Side-chain swaps in a minibinder against MjaVIP

The target was the putative type II restriction enzyme MjaVIP from Methanocaldococcus jannaschii.

Target sequence: MLHFGGFIMEINHISKILEKEREEYIRNKVEEYLKQGFSKDDAVNKANQSWRTYIGHRIQDVIYNLLKKFLKDSGLKVTTDKALNNRNLPEELDKVKRLIAINYGEYLFLPDADVIVYKVENNDIKIIAIISVKNSFRERRFETTYWKLKLKESPVTSHIKVFLATPDKDNEISYKCPNGKPKKMRIILEYELDGIYFLKEDFEETEKAKHFGKIVEDIIEISKKL

Starting minibinder sequence: SEEERKILELLWKALFLLWEARYLAEKGDYEEAIKKLEEAVKLLEEALKIAKELGNEELIKLVEDLLKRVKELIEEIKKKLEE

Backbone model:
């Protein structure tokens, strides 16, 4: 009874809370920018830009904290791109960073990996999955799929599952087109990624497109096979 | 407004307590789960009071829905504890 299904119910409240938070945030930021001398139109544009950054960090923090709490008893560890970009990394996190980095000649880059799940067995680190958080798909909409393809190019990283987590507030990938066919963006994302996890109640559910609450169960199952 | 920000902060805190309680209950730590949910009730009751003072019907409904859910979970976990 008290299992991941109830977790889905609480996640569906996130969308309602976030909308109220957006309304309050935008009002406050517009007031701040008007006081700084910006025109009304500029203040609104700046507030919306600021919100897009704020909401992304908020959702990432929620996902990190939930996964860390729920995966702990399965022997799985969770970190973030923010933690991996700190100057003085503990040895464990330095290894995680090196295991997910993509080599571009003399440069190493981290893939689009807001949250990273890994395990430690016999002093070896195995990366299980990375989760990319996207609030909007208007720009860089296929960045996550690019990183999945790059990870597949190396036998060292090809096992890493790449998930997308999204509220999809603007319904860019949630529903079919009016003609009954899936949207092109949804088709490509679902095909290339290992899963899409929605932070909302209503969307077209498929084998790979699920409520976010399923992500814990899926990650645990994957970790048993590695 | 400052009052709306306070309500939203209380809602987030209550939601994290709710998730923490679900984790504890899944592990079988029912008494600690109930303790976390009772903390969430207190935060939600404070949020409801503020929302009613503001007269914000949408926030009132949101807080009431979450409060009802938390109280239902407390009763469900108490039944498990008695088993």
């Amino acid at each position: 009874m008290l299992h991941f299904g109830g977790f889905i119910m609480e996640i569906n409240h996130i969308s309602k809370i976030l909308e109220k938070e957006r309304e309050e945030y935008i009002r406050n930021k517009v007031e701040e920018y008007l006081k700084q001398g910006f025109s009304k139109d500029d203040a609104v544009n700046k507030a919306n830009q600021s919100w897009r950054t704020y909401i992304g960090h908020r959702i990432q923090d929620v996902i990190y904290n939930l996964l860390k709490k729920f995966l702990k008893d399965s022997g799985l560890k969770v970190t973030t791109d923010k933690a991996l970009n700190n100057r003085n990394l503990p040895e464990e996190l330095d290894k995680v960073k090196r295991l997910i980095a993509i080599n571009y000649g003399e440069y190493l880059f981290l893939p689009d990996a807001d949250v990273i799940v890994y395990k430690v067995e016999n002093n070896d680190i195995k990366i299980i999955a990375i989760i990319s958080v996207k609030n909007s798909f208007r720009e860089r909409r296929f960045e996550t799929t690019y990183w999945k393809l790059k990870l597949k190019e190396s036998p060292v990283t090809s096992h890493i599952k790449v998930f997308l987590a999204t509220p999809d507030k603007d319904n860019e990938i949630s529903y079919k087109c009016p003609n009954g066919k899936p949207k092109k963006m949804r088709i490509i994302l679902e095909y290339e990624l290992d899963g899409i996890y929605f932070l909302k109640e209503d969307f077209e559910e498929t084998e790979k497109a699920k409520h976010f609450g399923k992500i814990v169960e899926d990650i645990i199952e994957i970790s048993k096979k590695l | 407004s400052e009052e709306e920000r306070k309500i939203l902060e209380l809602l987030w805190k209550a939601l994290f307590l709710l998730w923490e309680a679900r984790y504890l209950a899944e592990k079988g730590d029912y008494e600690e789960a109930i303790k976390k949910l009772e903390e969430a009730v207190k935060l939600l009751e404070e949020a409801l009071k503020i929302a009613k003072e503001l007269g914000n019907e949408e926030l009132i409904k949101l807080v009431e829905d979450l409060l009802k859910r938390v109280k239902e979970l407390i009763e469900e976990i108490k039944k498990k504890l008695e088993e």

All structures and changes in binding described here were computed, not measured.

Candidate 1. Trp19Phe shrank a ring on the binder's first helix that had touched target Phe7, Glu10, Ile14, Val62 and Leu66. The predicted outcome was no real change in binding, and the starting sequence remained the working design. Phenylalanine traded target Val62 for Phe70, suggesting that either ring suited this largely nonpolar patch.

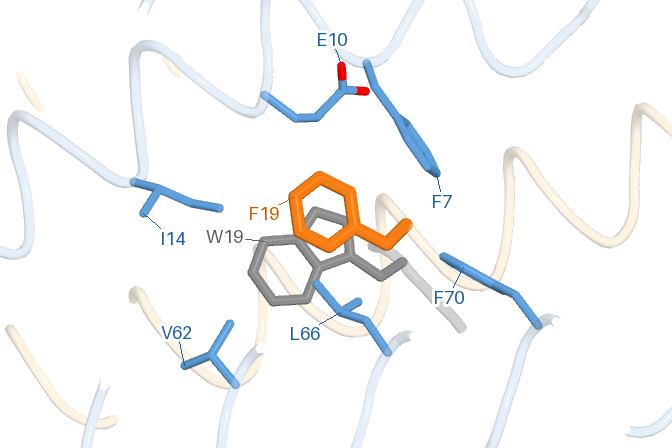
Trp19Phe, with the old side chain gray, the new one orange, and target Phe7, Glu10, Ile14, Val62, Leu66 and Phe70 blue. These views use one predicted model apiece and draw its polar contacts as dashes; only those that persist from model to model count as bonds in the text.

Candidate 2. Lys13Glu+Trp19Phe paired that swap with a charge reversal at a first-helix position lacking any lasting target contact. Modelled binding was steady, and neither swap was kept. Glu13 only grazed target Lys69, probably too lightly for their opposite charges to matter.

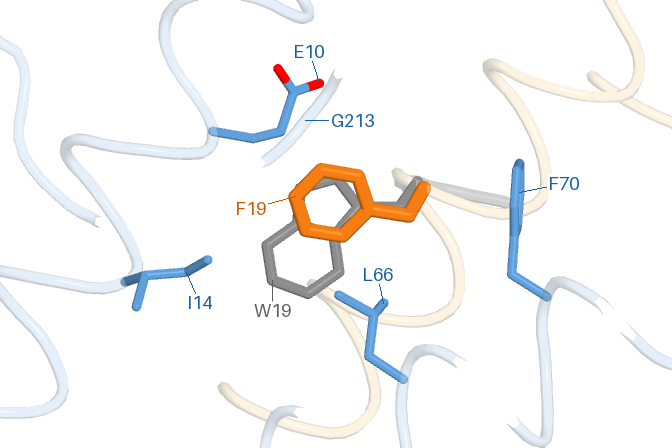
Trp19Phe near target Glu10, Ile14, Leu66 and Phe70, with the old binder laid onto the new pose.

Candidate 3. Arg5Glu reversed a first-helix charge that had formed a salt bridge with target Glu24. The change was neutral for predicted binding and was dropped. Glu5 found no stable partner, and the binder shifted, bringing its Trp12 against target Tyr54. The bridge was apparently dispensable, or offset by the new contacts.

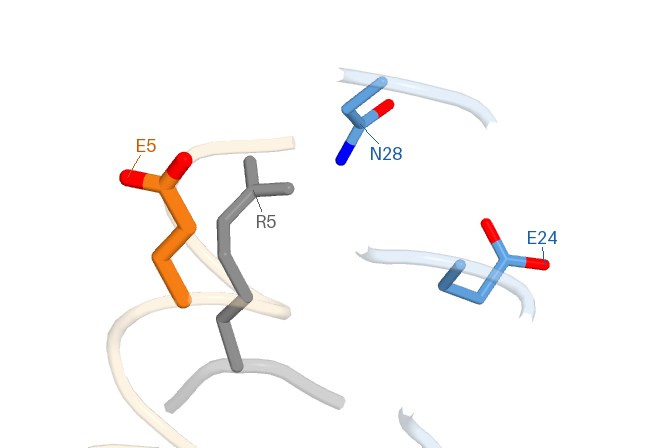
Arg5Glu with target Glu24 and Asn28.

Candidate 4. Tyr23Phe removed the hydroxyl from a first-helix ring resting on target Phe70. The variant was predicted to bind far more tightly and became the working design. In a shifted pose, Phe23 lay among target Leu66, Phe70, Phe212, Gly213, Ile215 and Val216. Burying a hydroxyl without a hydrogen-bond partner is costly, so its removal probably let the ring settle into this hydrophobic pocket.

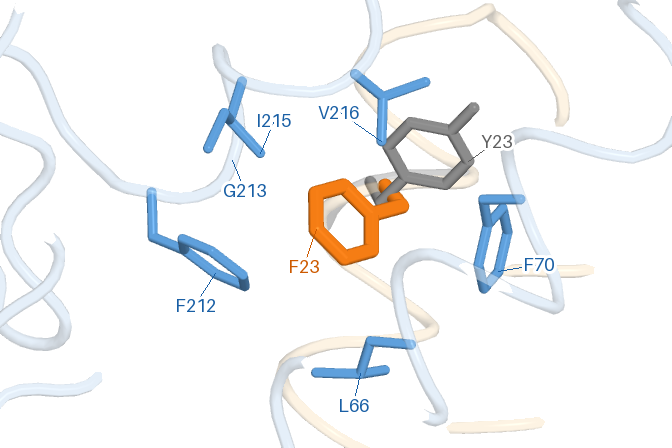
Tyr23Phe with target Leu66, Phe70, Phe212, Gly213, Ile215 and Val216, the old binder overlaid on the new pose.

Candidate 5. Leu8Tyr+Leu15Phe enlarged two first-helix residues: Leu8 had lain against target Lys20, Glu21 and Glu24, and Leu15 against Ile17. Binding held steady in the model, and the pair was set aside. Tyr8 hydrogen-bonded to target Glu24 and Phe15 also reached target Ile14, but lost salt bridges from binder Glu4 and Arg5 may have cancelled these gains.

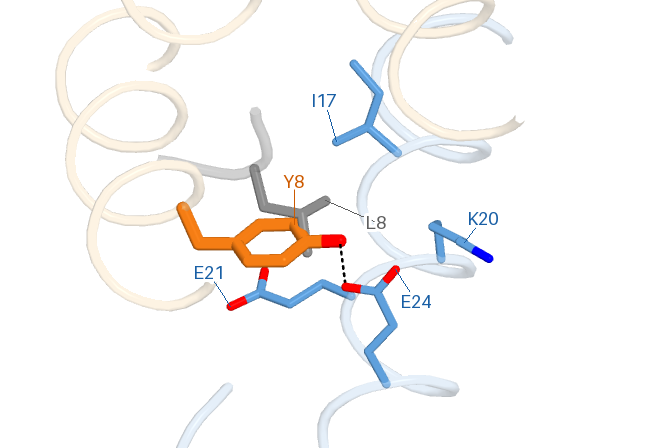
Leu8Tyr with target Ile17, Lys20, Glu21 and Glu24.

Candidate 6. Lys13Glu+Trp19Phe returned on the Phe23 background, where Lys13 still lacked a partner and Trp19 touched target Ile14, Val62, Leu66 and Leu199. The computed outcome was no appreciable change in binding, so the working design stood. Glu13 stayed free, while Phe19 exchanged target Val62 for Phe212, plausibly an even trade of nonpolar surface.

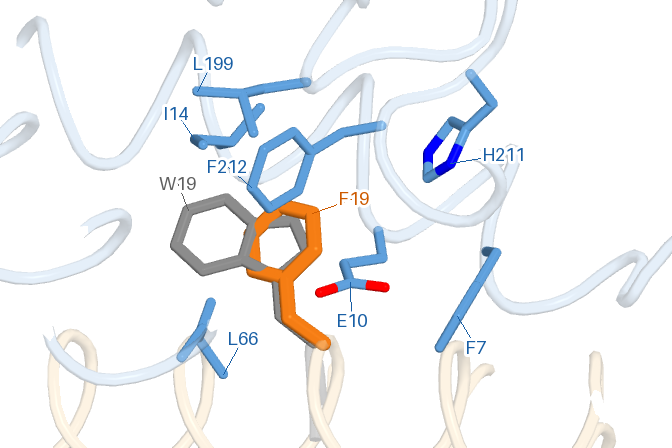
Trp19Phe with target Ile14, Leu66, Leu199 and Phe212.

Candidate 7. Leu15Phe+Arg22Leu+Ile50Lys altered two helices. On the first, Leu15 had touched target Ile17, while Arg22 had met target Met9, hydrogen-bonded to His211 and paired with Glu201. Ile50, on the second, had no regular target contact. Predicted binding was far lower, and the swaps were discarded. The binder moved, placing Phe15 on target Met9, Ile11, Ile14 and Val62, and Leu22 on target Phe7, Ile8 and Gly213. Losing arginine's polar contacts may have hurt in this combination, though no swap was isolated.

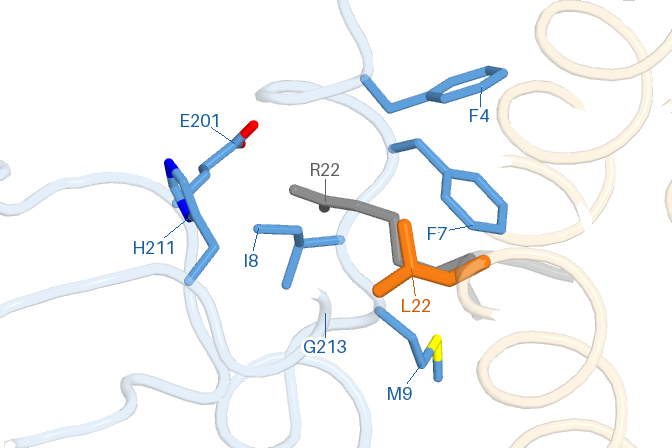
Arg22Leu with target Phe7, Ile8, Met9, Glu201, His211 and Gly213.

Candidate 8. Arg22Leu+Leu43Glu+Asp65Arg+Glu72Lys replaced the same arginine along with third-helix Asp65, which had brushed target His13. Binder Leu43 and Glu72, on the second and third helices, had no persistent target contacts. The change hurt modelled binding severely and was not retained. In another shifted pose, Leu22 met target Leu2, Phe4 and Gly213, and Arg65 paired with target Glu10. These contacts seemingly failed to repay the salt bridges lost at binder positions 4, 5 and 22.

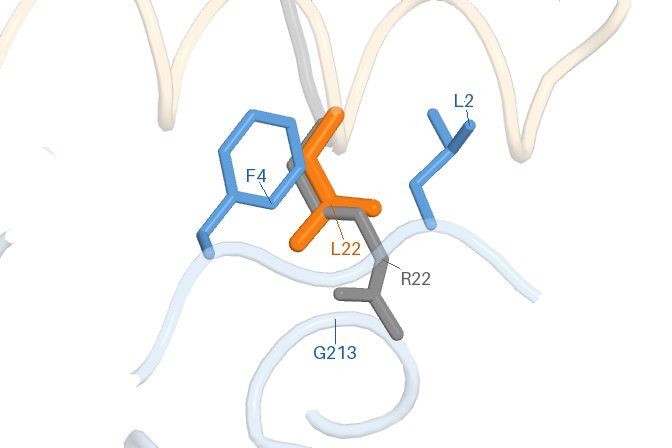
Arg22Leu with target Leu2, Phe4 and Gly213, the old binder superimposed on the new pose.

Candidate 9. Leu8Tyr+Leu15Phe+Arg22Leu+Ile50Lys+Glu72Lys recombined earlier swaps, replacing the leucines facing the target's Ile17 to Glu24 stretch, the arginine paired with target Glu201, and two noncontacting residues. The variant was expected to bind slightly more tightly, and all five were carried forward. Tyr8 hydrogen-bonded to target Glu24 and the Glu21 backbone, Phe15 covered target Ile14 and Ile17, and Leu22 met target Phe7 and Gly213. Unlike in candidates 7 and 8, the pose held, perhaps steadied by Tyr8, although the contacts did not fully explain the reversal.

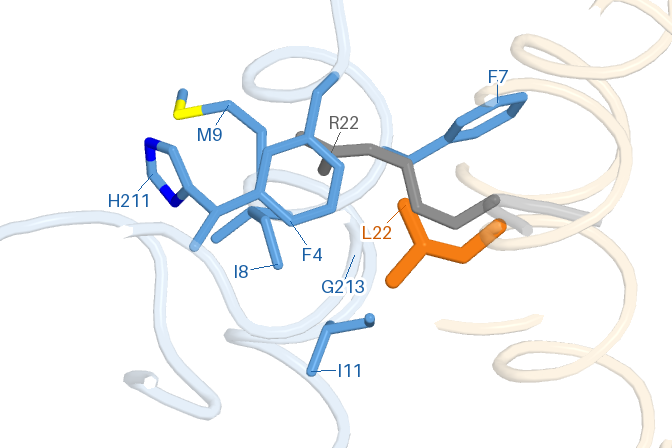
Arg22Leu with target Phe4, Phe7, Ile8, Met9, His211 and Gly213.

Candidate 10. Trp19Met put a flexible chain where the ring had touched target Ile11, Val62, Leu66, Leu199 and Phe212. Binding held level in the prediction, and tryptophan stayed. Methionine retained all those partners except Val62, suggesting that the position needed hydrophobic bulk more than aromaticity.

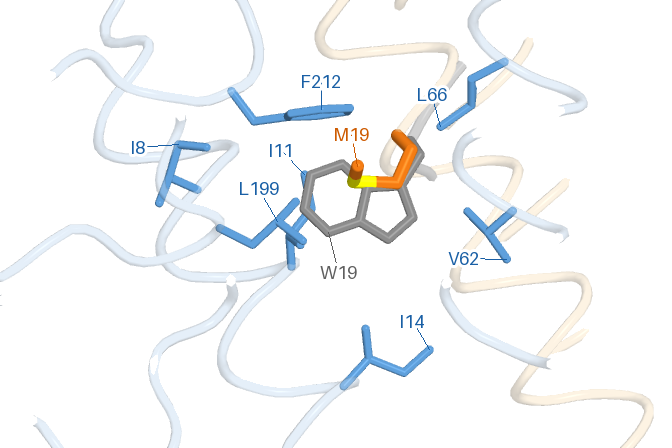
Trp19Met with target Ile11, Val62, Leu66, Leu199 and Phe212.

Candidate 11. Phe15Trp+Lys80Met changed the ring on target Ile14 and Ile17 and a third-helix lysine on target Leu2. The result was essentially unchanged predicted binding, and neither swap was adopted. Trp15 spread over more of the target, including Leu18, Val62 and Leu199, and hydrogen-bonded to its Ile11 backbone; Met80 touched target His3. Polar contacts lost by binder Glu4 and Tyr8 may have balanced the extra packing.

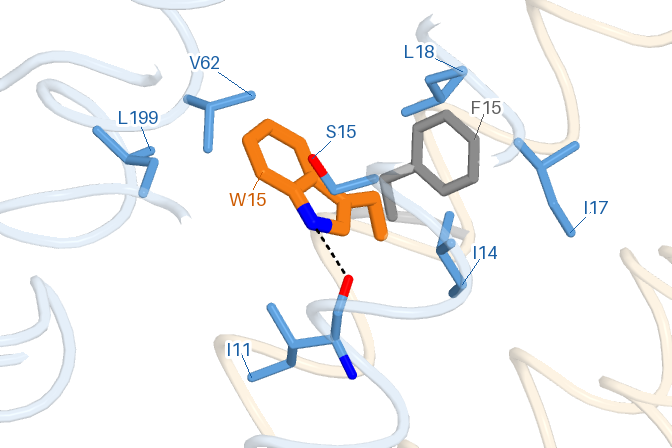
Phe15Trp with target Ile11, Ile14, Ile17, Leu18, Val62 and Leu199.

Candidate 12. Leu43Glu+Asp65Arg revisited the noncontacting second-helix leucine and the aspartate that skimmed target His13. Computed binding was higher, and both swaps entered the working design. Arg65 lay against target His13, while Glu43 remained without a target partner. Arginine's longer reach was a plausible cause, but neither swap was tested alone. Both had appeared in candidate 8, so their value probably depended on the surrounding sequence.

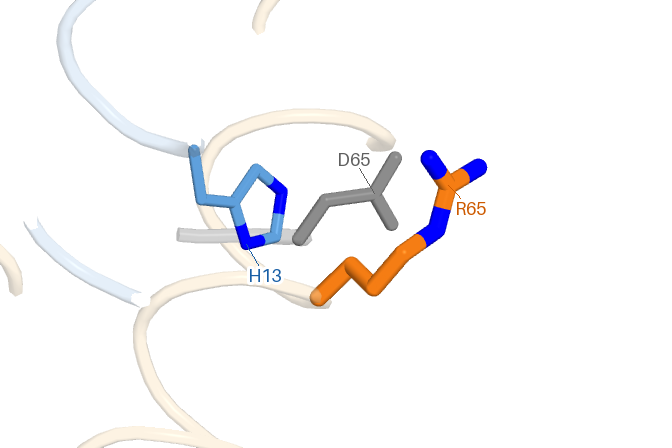
Asp65Arg with target His13.

Candidate 13. Trp12Glu+Lys27Met+Leu66Thr replaced three interface residues. On the first helix, Trp12 had nestled among target Leu18, Ile55, Arg58, Ile59 and Val62 while hydrogen-bonding to Glu21, and Lys27 had touched target Phe70 and paired with Asp73. The binder's third-helix Leu66 had covered target His13, Ile14 and Ile17. Binding dropped sharply in the model, and the swaps were rejected. The binder could not be placed reliably, leaving its new contacts unknown. Putting polar groups at two hydrophobic contact sites was a likely cause, though the lost salt bridge could also have mattered.

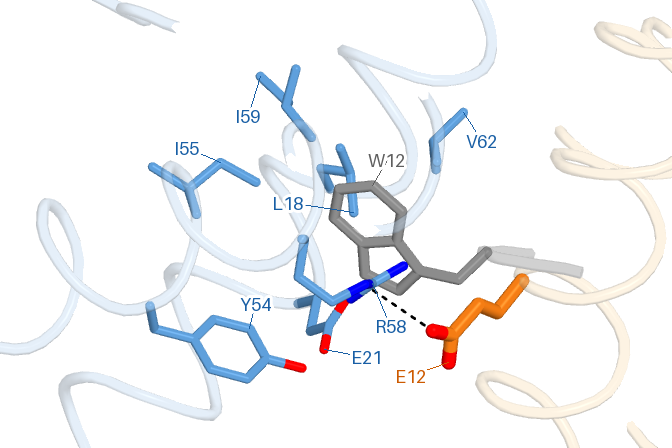
Trp12Glu with target Leu18, Glu21, Ile55, Arg58, Ile59 and Val62.

Candidate 14. Phe16Tyr+Glu20Val+Tyr30Met spanned the first two helices. Phe16 had touched target Val62, Asn65 and Leu66; Glu20 had met target Phe70 and paired with Lys69; Tyr30 had rested on target Leu2. The variant and the working design were predicted to bind about equally, so nothing was carried forward. Tyr16 lost target Val62, Val20 kept its neighbours without the salt bridge, and Met30 added target Phe7. Nonpolar contact may have compensated for the lost charge pairing.

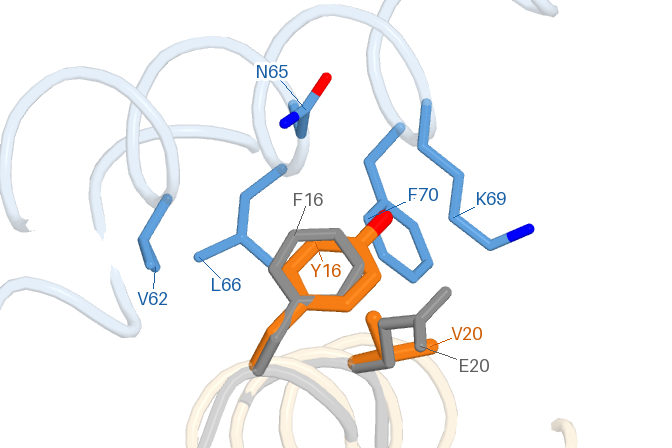
Phe16Tyr+Glu20Val with target Val62, Asn65, Leu66, Lys69 and Phe70.

The best design was candidate 12, predicted to bind far better than the start. It carried Leu8Tyr+Leu15Phe+Arg22Leu+Tyr23Phe+Leu43Glu+Ile50Lys+Asp65Arg+Glu72Lys.

Final sequence: SEEERKIYELLWKAFFLLWEALFLAEKGDYEEAIKKLEEAVKELEEALKKAKELGNEELIKLVERLLKRVKKLIEEIKKKLEE

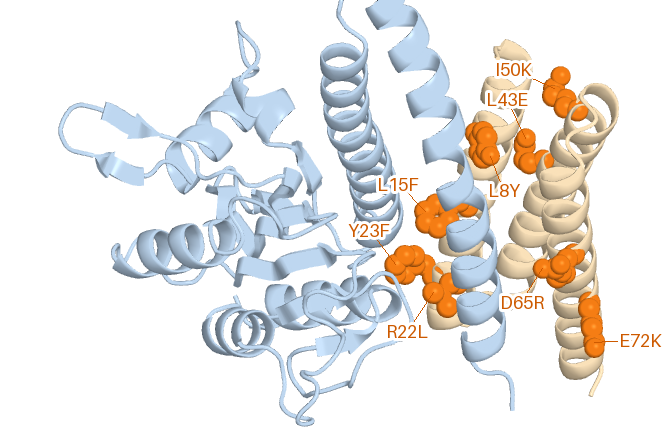
The final complex, with the target pale blue, the binder pale orange and side chains differing from the start as orange spheres.

Against this target, the predictions favored a broad hydrophobic face on the binder's first helix. The clearest preference was phenylalanine over tyrosine at position 23, facing target Leu66, Phe70, Phe212 and Val216. Trp12 lay near target Leu18 and Val62, position 19 accepted tryptophan, phenylalanine or methionine, and positions 15 and 16 tolerated different aromatic rings. Binder Tyr8, Leu22 and Arg65 were favored only within combinations, with Arg65 joining the binder's Leu66 against target His13.

The predictions argued against making binder positions 12 and 66 polar while removing Lys27, and for caution with Arg22Leu, which accompanied large losses when the pose shifted. Salt bridges at binder positions 5 and 20 appeared replaceable, and extra contacts alone did not ensure better predicted binding.